Q: What surface of the target does this binder cover?

A: A mostly helical face of a DUF721 domain-containing protein from Sunxiuqinia, where methionines and other nonpolar side chains lie among charged ones. The binder is a nanobody of 112 residues.

Q: Here are the starting sequences, each numbered sequentially, without an antibody numbering scheme.

Target: MRRSNTQKLSDILKDYIEENRLGKKLTEVDLIASWEKVVGPMIAKYTESLRINNGTLFVKSSSPALRSELVMMKEQLKARLNEQAGEDIIKEIIFR

Binder: EVQLVESGGGLVQAGGSLRLSCVASGIKLNNKIRAWYRQPPGNERDWVATIFLDETDYADSVKGRFTVSRDNAKNTLYLQMNSLEPEDTATYYCWDMFYDIWGQGTLVTVSS

Predicted complex (target, then binder):
């Protein structure tokens, strides 16, 4: 966000926060689509559940071998998913 | 430097076969998730097939006709395409998920 030259900084911050909260909801809906885009349809198919809570993305996979591979690229996955979201929504990924 | 280079594309008549290759350099493709995508003229890039370890999966439109495989000793991913149809005309791309890199593509044209 660019600097504001107005004396309504508190109002601008509140509006920005509300847009980010709405954006987070839309990003949660888009997270499933973004996951498939980042990992491809095969990996998405083996993903049993995908949930985000307080910046933590919980990924459950039906394949232990796949889970092991995804764990090794956890930071790359986080970066790509945040890039798709346009902000750093995901702080941590936990694979189950 | 990490590179993927596709080859094997060309002109083929409907019902024919082609085998595409994707040679990797600067990385080993062993046990990594690899995929083929294709971009038909004027369209977006579509998923074709993925391989991970000994598991494979295919887009419905190519199941039974296409086979993805790899040769780890040659660091090469293959796509065997049989029973080609004009709708298979596209530029075919190799993708590595770990590095999020693509090859330059190889053009496949299937004539009726």
């Amino acid at each position: 966000m660019r600097r504001s030259n107005t004396q309504k900084l508190s109002d601008i911050l509140k509006d920005y926060i509300e847009e980010n909260r709405l954006g987070k909801k839309l990003t949660e809906v888009d997270l499933i689509a973004s996951w498939e885009k980042v990992v491809g349809p095969m990996i998405a198919k083996y993903t049993e559940s995908l949930r985000i809570n307080n910046g933590t993305l919980f990924v459950k996979s039906s394949s232990p071998a796949l889970r092991s591979e995804l764990v090794m690229m956890k930071e790359q996955l986080k970066a790509r998913l945040n890039e798709q979201a346009g902000e750093d929504i995901i702080k941590e990924i936990i694979f189950r | 430097e990490v590179q993927l280079v596709e080859s094997g594309g060309g002109l083929v008549q409907a019902g024919g076969s082609l085998r595409l290759s994707c040679v990797a350099s600067g990385i080993k493709l062993n046990n990594k998730i690899r995929a083929w995508y294709r971009q038909p003229p004027g369209n977006e890039r579509d998923w074709v097939a993925t391989i991970f370890l000994d598991e494979t999966d295919y887009a419905d439109s190519v199941k039974g006709r296409f086979t993805v495989s790899r040769d780890n000793a040659k660091n090469t991913l293959y796509l065997q395409m049989n029973s080609l149809e004009p709708e298979d005309t596209a530029t075919y791309y190799c993708w590595d998920m770990f590095y999020d890199i693509w090859g330059q593509g190889t053009l496949v044209t299937v004539s009726s």

What are the comparisons based on?

A: Every structure and outcome here is computed by a predictive model, not measured. Each candidate makes swaps in the best binder so far, the reference, and is compared with it.

Q: Is the starting binder improved by M97F?

A: It appears not; predicted binding worsens. In the binder's CDR3 loop, M97 lies against target V39 and M73, with a backbone hydrogen bond to target R80. Phenylalanine keeps these and also reaches target I43 and L70, while binder F52 picks up target M42. The added contacts do not explain the decline, and the starting binder remains the reference.

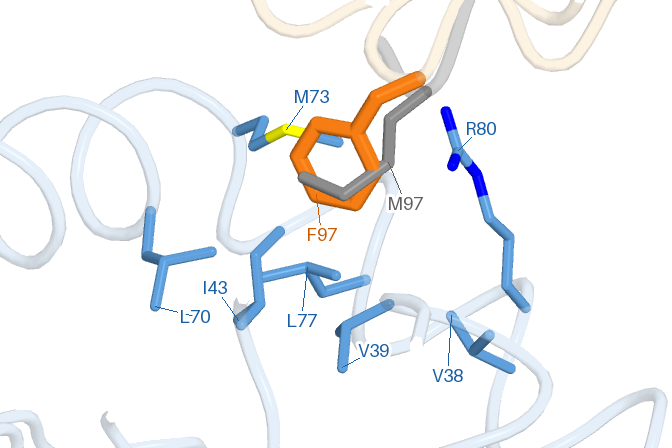
M97F near target V39, I43, L70 and M73, with the old side chain gray, the new one orange and target residues blue. Only one of the repeated predictions is pictured each time, with dashes for its possible hydrogen bonds; the discussion ignores those that don't recur across predictions.

Q: If the binder carried I33V/T50P/L53R/D100N, would its binding get stronger?

A: Yes, it is predicted to, and this candidate becomes the reference. In CDR2, proline at 50 keeps threonine's contact with target M42 and adds target P41. The other swaps retain their target partners: I43 for CDR1 position 33, a graze of A65 for 53, and R80 for CDR3 position 100. Binder framework residue W47 gains a hydrogen bond to target E36, and target M42 now meets binder F52 and E55 instead of D57. Proline's compact nonpolar ring may suit this patch, though no swap is isolated.

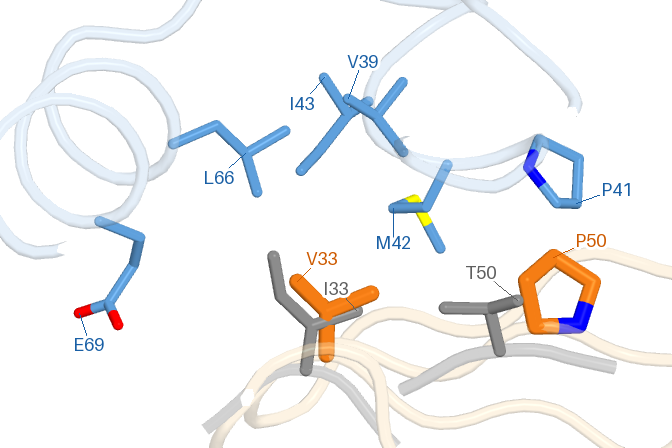
I33V and T50P beside target P41, M42 and I43.

Q: What about V33L/F52Y/N100S? Is it worth it?

A: Probably not; binding is predicted to fall sharply. In the reference, binder V33 meets target I43, N100 meets target R80, and F52 in CDR2 nestles among target M42, A65, L66 and E69. The candidate cannot be placed reliably, so its contacts are unknown. A larger leucine or tyrosine's polar hydroxyl may fit this largely nonpolar area poorly.

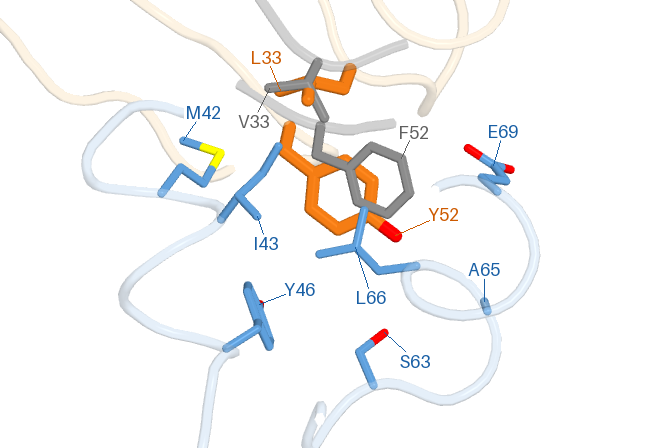
F52Y and V33L with target M42, I43, A65, L66 and E69.

Q: Compared with the reference, does the F52I/T56I/F98G/N100Q version bind better?

A: No, predicted binding declines steeply, and no dependable arrangement emerges. The swaps remove the F52 ring and, in CDR3, the F98 ring that rests on target M73. They also alter T56, which skims target M42, and N100 beside target R80. Lost aromatic packing is a plausible cause.

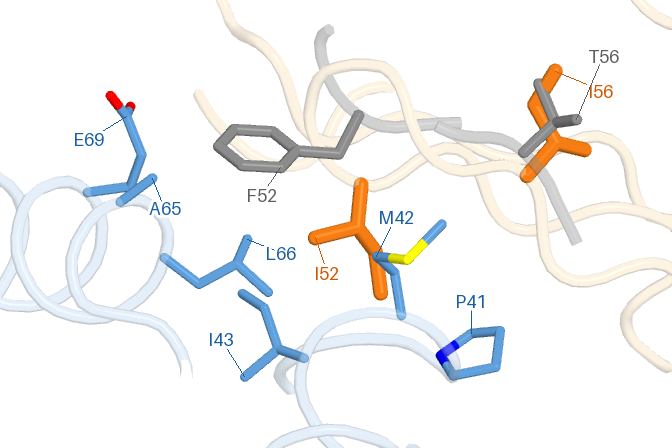
F52I and T56I, laid onto the reference's pose, near target M42, A65 and L66.

Q: Is the binder improved by P50F/D57L/N100D?

A: It appears not; modelled binding is much worse. F50 adds target G40 to proline's contacts, and D100 forms a salt bridge with target R80. But L57 in CDR2 trades aspartate's salt bridge with target K45 for packing on target P41 and M42. Binder V33, W47 and E55 also lose their links to target I43, E36 and M42, respectively. The bulkier CDR2 side chains may be nudging their neighbours out of place.

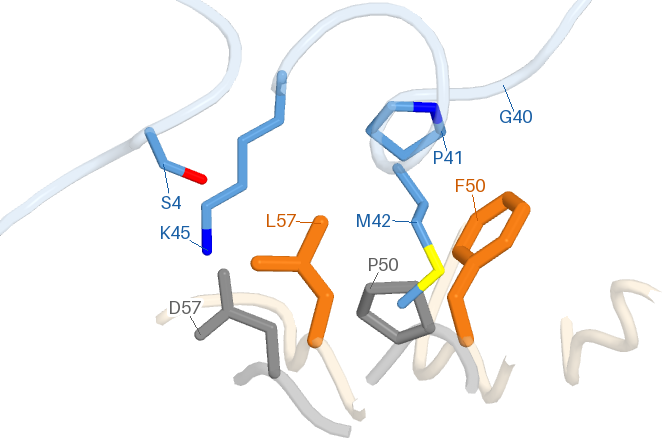
P50F and D57L beside target G40, P41, M42 and K45.

Q: With K32Y/R53I/M97W/N100W, would binding get stronger?

A: No, it is expected to weaken greatly, with the binder's position left uncertain. Tyrosine cannot keep the salt bridge from K32 in CDR1 to target E69, while R53 has only a faint contact to lose. Tryptophan may be too large at 97, against target V39, I43 and M73, or at 100, against target R80.

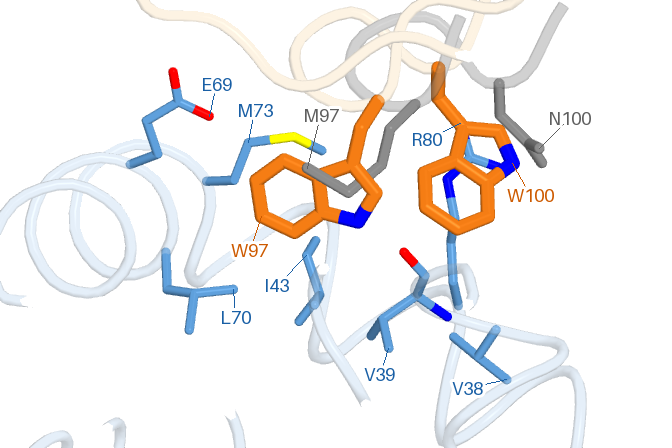
M97W and N100W with target V39, I43, M73 and R80.

Q: Is R53Y/E55M/Y99W worth making?

A: Not for binding; little change is expected, and the reference stays. In CDR2, M55 lies against target M42 and Y46 as glutamate does, but lacks its salt bridge to target K45 and hydrogen bond to Y46. Y53 has no steady partner, and CDR3 position 99 still only brushes target R80. Binder V33 and F52 slip off target I43 and M42, respectively. These links seem dispensable here, unless the swaps offset one another.

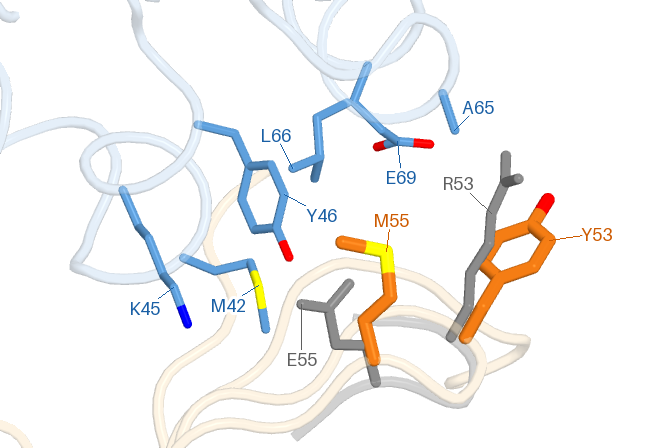
E55M and R53Y near target M42, K45, Y46 and A65.

Q: Against the reference, does V33S/R53N/E55Q/N100Y improve binding?

A: No, computed binding drops a long way. S33 and N53 keep the old contacts, and Y100 adds target V38, but Q55 retains only the hydrogen bond to target Y46. The backbones of binder M97 and F98 lose their hydrogen bonds to target R80, as W47 does to target E36. Lost packing at 55 and a shifted CDR3 could both contribute.

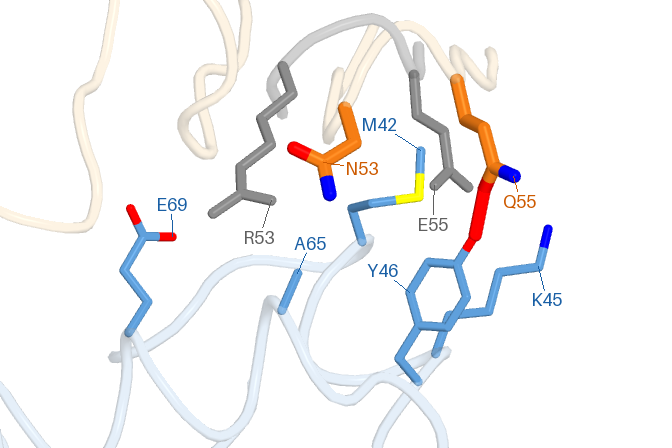
E55Q and R53N with target M42, K45, Y46 and A65.

Q: Does M97G alone improve the binder?

A: It appears not; predicted binding worsens severely, with no trustworthy placement. Glycine removes the side chain lying among target V39, I43 and M73, and makes the backbone more flexible. As a lone swap, it shows that position 97 matters in the model, probably by filling that nonpolar patch.

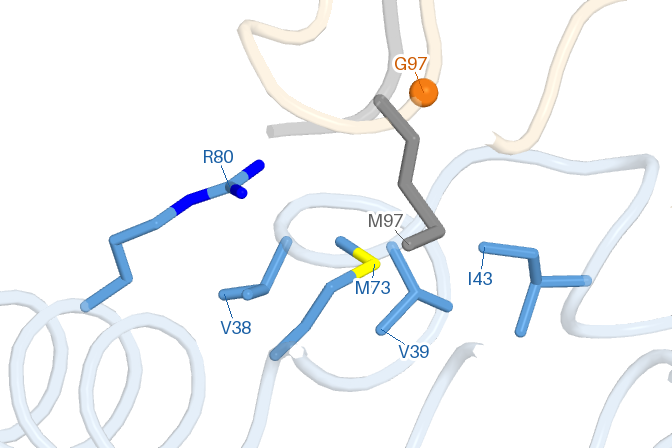
M97G beside target V39, I43, M73 and R80.

Q: If the binder carried E55N/D57T/F98L/Y99W, would it bind more strongly?

A: No, it is predicted to bind far more weakly, and its contacts cannot be assigned. The acids at 55 and 57 that pair with target K45 are gone, as is the F98 ring on target M73. Either loss could matter. Y99W, at the fringe, is a less likely cause, since an earlier candidate tolerates it.

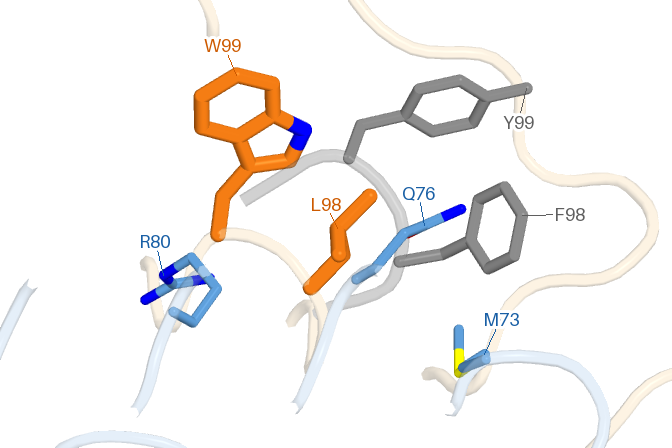
F98L and Y99W near target M73, Q76 and R80.

Q: How about M97F on the present reference? Worth it?

A: Probably, yes. A gain in binding is predicted, and F97 is carried forward. The ring keeps methionine's contacts with target V39, I43 and M73 and the backbone bond to target R80, and extends to target L70. The same swap hurts the starting binder, so its value depends on the I33V/T50P/L53R/D100N background, which perhaps seats the binder so that a rigid ring fits.

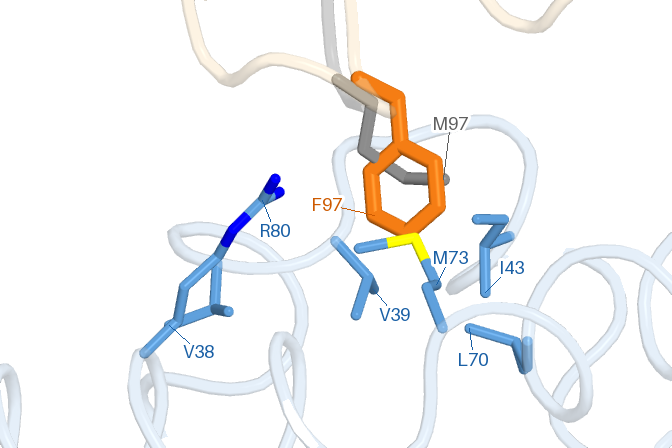
M97F among target V39, I43, L70 and M73.

Q: Compared with this new reference, does K32H/F97L/F98L bind better?

A: No, modelled binding declines heavily. L97 holds target V39 and M73 but falls short of I43 and L70, and H32 loses lysine's now faint contact with target E69. L98 stays on target M73 and gains a backbone bond to R80. Binder R53 gains a salt bridge to target E69, while E55 loses its bridge to target K45 and W47 its bond to target E36. Poorer filling at 97 may be part of the cost.

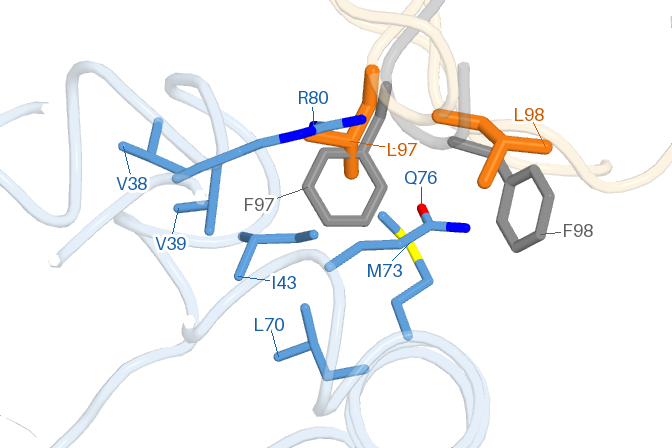
F97L and F98L with target V39, I43, L70 and M73.

Q: Is the binder improved by R53M/F97V/F98L/N100L?

A: It appears not; predicted binding is far worse, and the binder finds no clear seat. Position 53 is marginal, but the other swaps all change CDR3 packing around target M73 and R80. Valine is probably too short to span the patch that F97 covers.

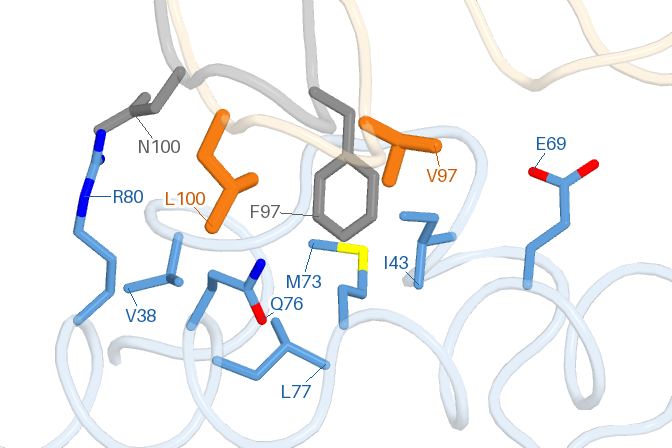
F97V and N100L near target I43, M73 and R80.

Q: Would P50L/D57N/F98L strengthen binding?

A: No, a large weakening is expected, with no reliable picture of the complex. Leucines replace the proline against target P41 and M42 and the ring against target M73, while neutral asparagine cannot form D57's salt bridge with target K45. Any of these could be responsible.

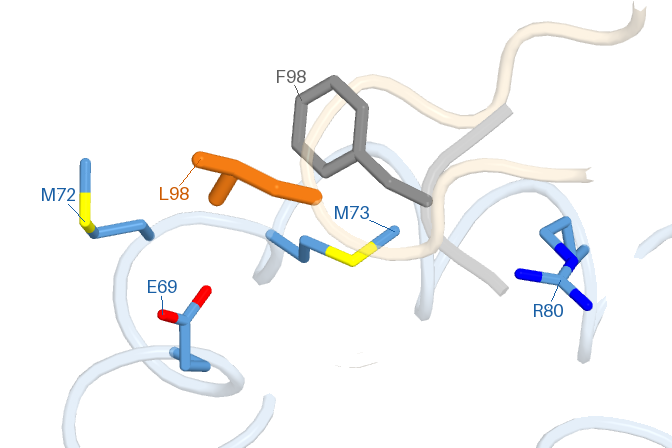
F98L beside target M72, M73 and R80.

Q: Is K32G/P50T/F98P worth a try?

A: Probably not; binding is predicted to fall steeply, and the new contacts are uncertain. K32 only grazes target E69, but P50 sits on target P41 and M42, and F98 on target M73. Proline at 98 restricts the backbone and removes its amide hydrogen, which might distort CDR3. Threonine at 50 may add to the loss.

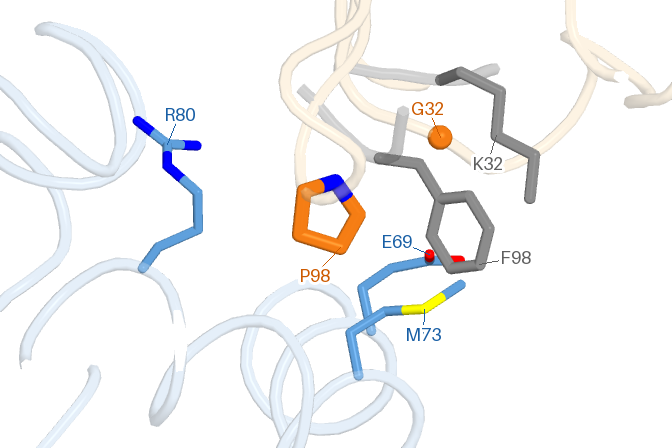
F98P and K32G with target E69, M73 and R80.

Q: Relative to the reference, does I51M/R53K/T56L/F97V bind better?

A: No, computed binding is much poorer, and no convincing fit appears. The CDR2 residues replaced make only glancing contact with target M42 or A65, whereas F97 is well embedded. Shrinking it to valine is again a suspect, though the other swaps could reshape CDR2.

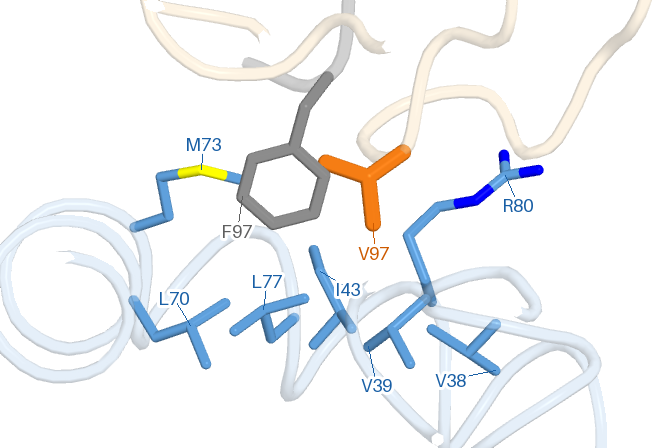
F97V among target V39, I43, L70 and M73.

Q: Is the binder improved by K32G/F98R/Y99S?

A: It appears so; predicted binding rises, and this becomes the reference. R98 keeps phenylalanine's contact with target M73, adds target M72 and makes a backbone hydrogen bond to target R80. G32 and S99 merely brush target E69 and R80, respectively, and F97 loses target L70. Arginine shows no salt bridge, so its long chain may help by lying along the methionines, but the credit cannot be divided among the swaps.

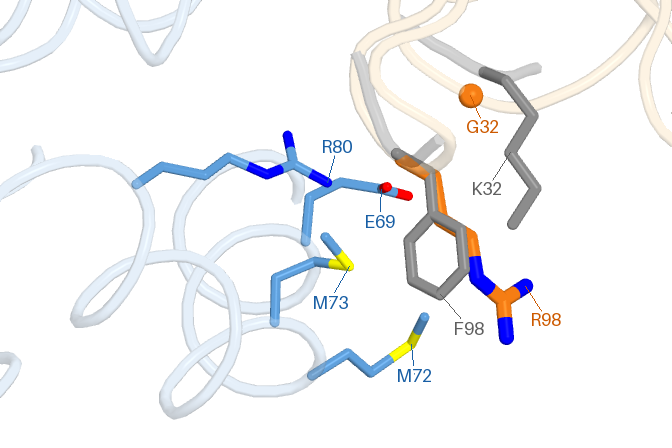
F98R and K32G near target E69, M72, M73 and R80.

Q: If it also carried R34M/P50T/S99Y, would binding get stronger?

A: No, it is predicted to weaken, so the reference stands. CDR1 position 34 has no steady target contact either way, and 99 stays peripheral. T50 keeps target M42 but loses P41. Binder V33, W47 and F52 lose target I43, E36 and M42, respectively, although F97 regains target L70. This partly reverses the gains that accompany T50P, suggesting that proline helps seat this side of the binder.

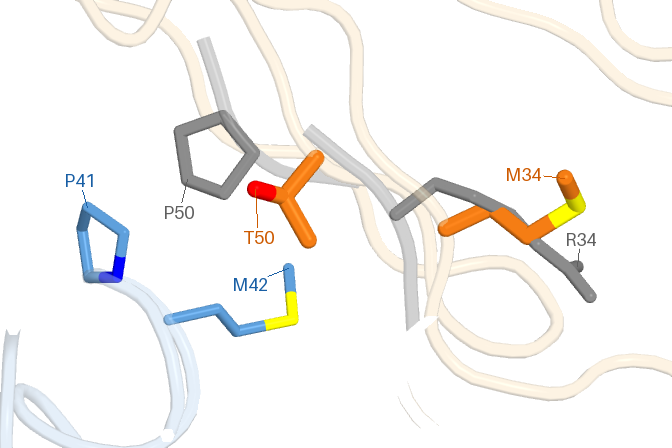
P50T and R34M with target P41 and M42.

Q: Which design comes out best overall?

A: The one carrying K32G/I33V/T50P/L53R/M97F/F98R/Y99S/D100N. It is predicted to bind far better than the start, and its interface is modelled with confidence.

Its sequence is: EVQLVESGGGLVQAGGSLRLSCVASGIKLNNGVRAWYRQPPGNERDWVAPIFRDETDYADSVKGRFTVSRDNAKNTLYLQMNSLEPEDTATYYCWDFRSNIWGQGTLVTVSS

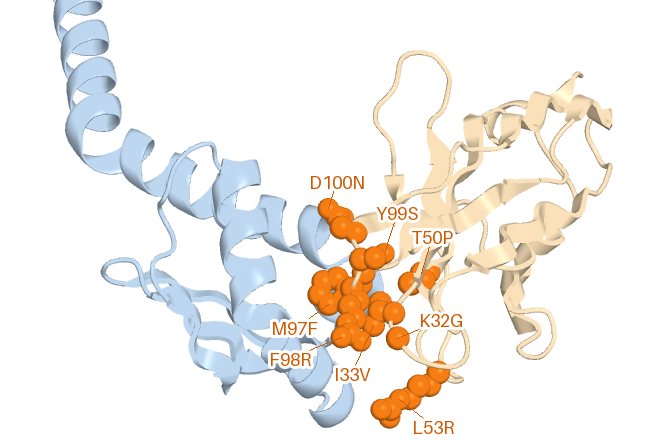
The whole final complex, with the target pale blue, the binder pale orange and side chains that differ from the start as orange spheres.

Q: What does this target want from a binder?

A: The predictions favor close nonpolar packing with polar links around it. In CDR3, that means a substantial hydrophobic side chain at 97 against target V39, I43 and M73, with phenylalanine preferred only in a suitable background. Beside it, binder W95 covers target V39 and G40, a long arginine at 98 lies along target M72 and M73, and N100 rests on target R80, which also bonds to the backbone at 97 and 98.

In CDR2, they favor compact proline at 50 against target P41 and M42, phenylalanine at 52 among target M42, A65, L66 and E69, and acids facing target K45, with D57 apparently harder to spare than E55. Nearby, binder V33 meets target I43 and W47 bonds to target E36.

They argue most directly against glycine at 97. Candidates with valine, leucine or tryptophan there, glycine, proline or leucine at 98, bulk at 50, or replacements for F52 or D57 also fare badly, though always alongside other swaps. Extra contacts alone do not ensure better predicted binding, and a swap that fails in one background can merit another try in the next.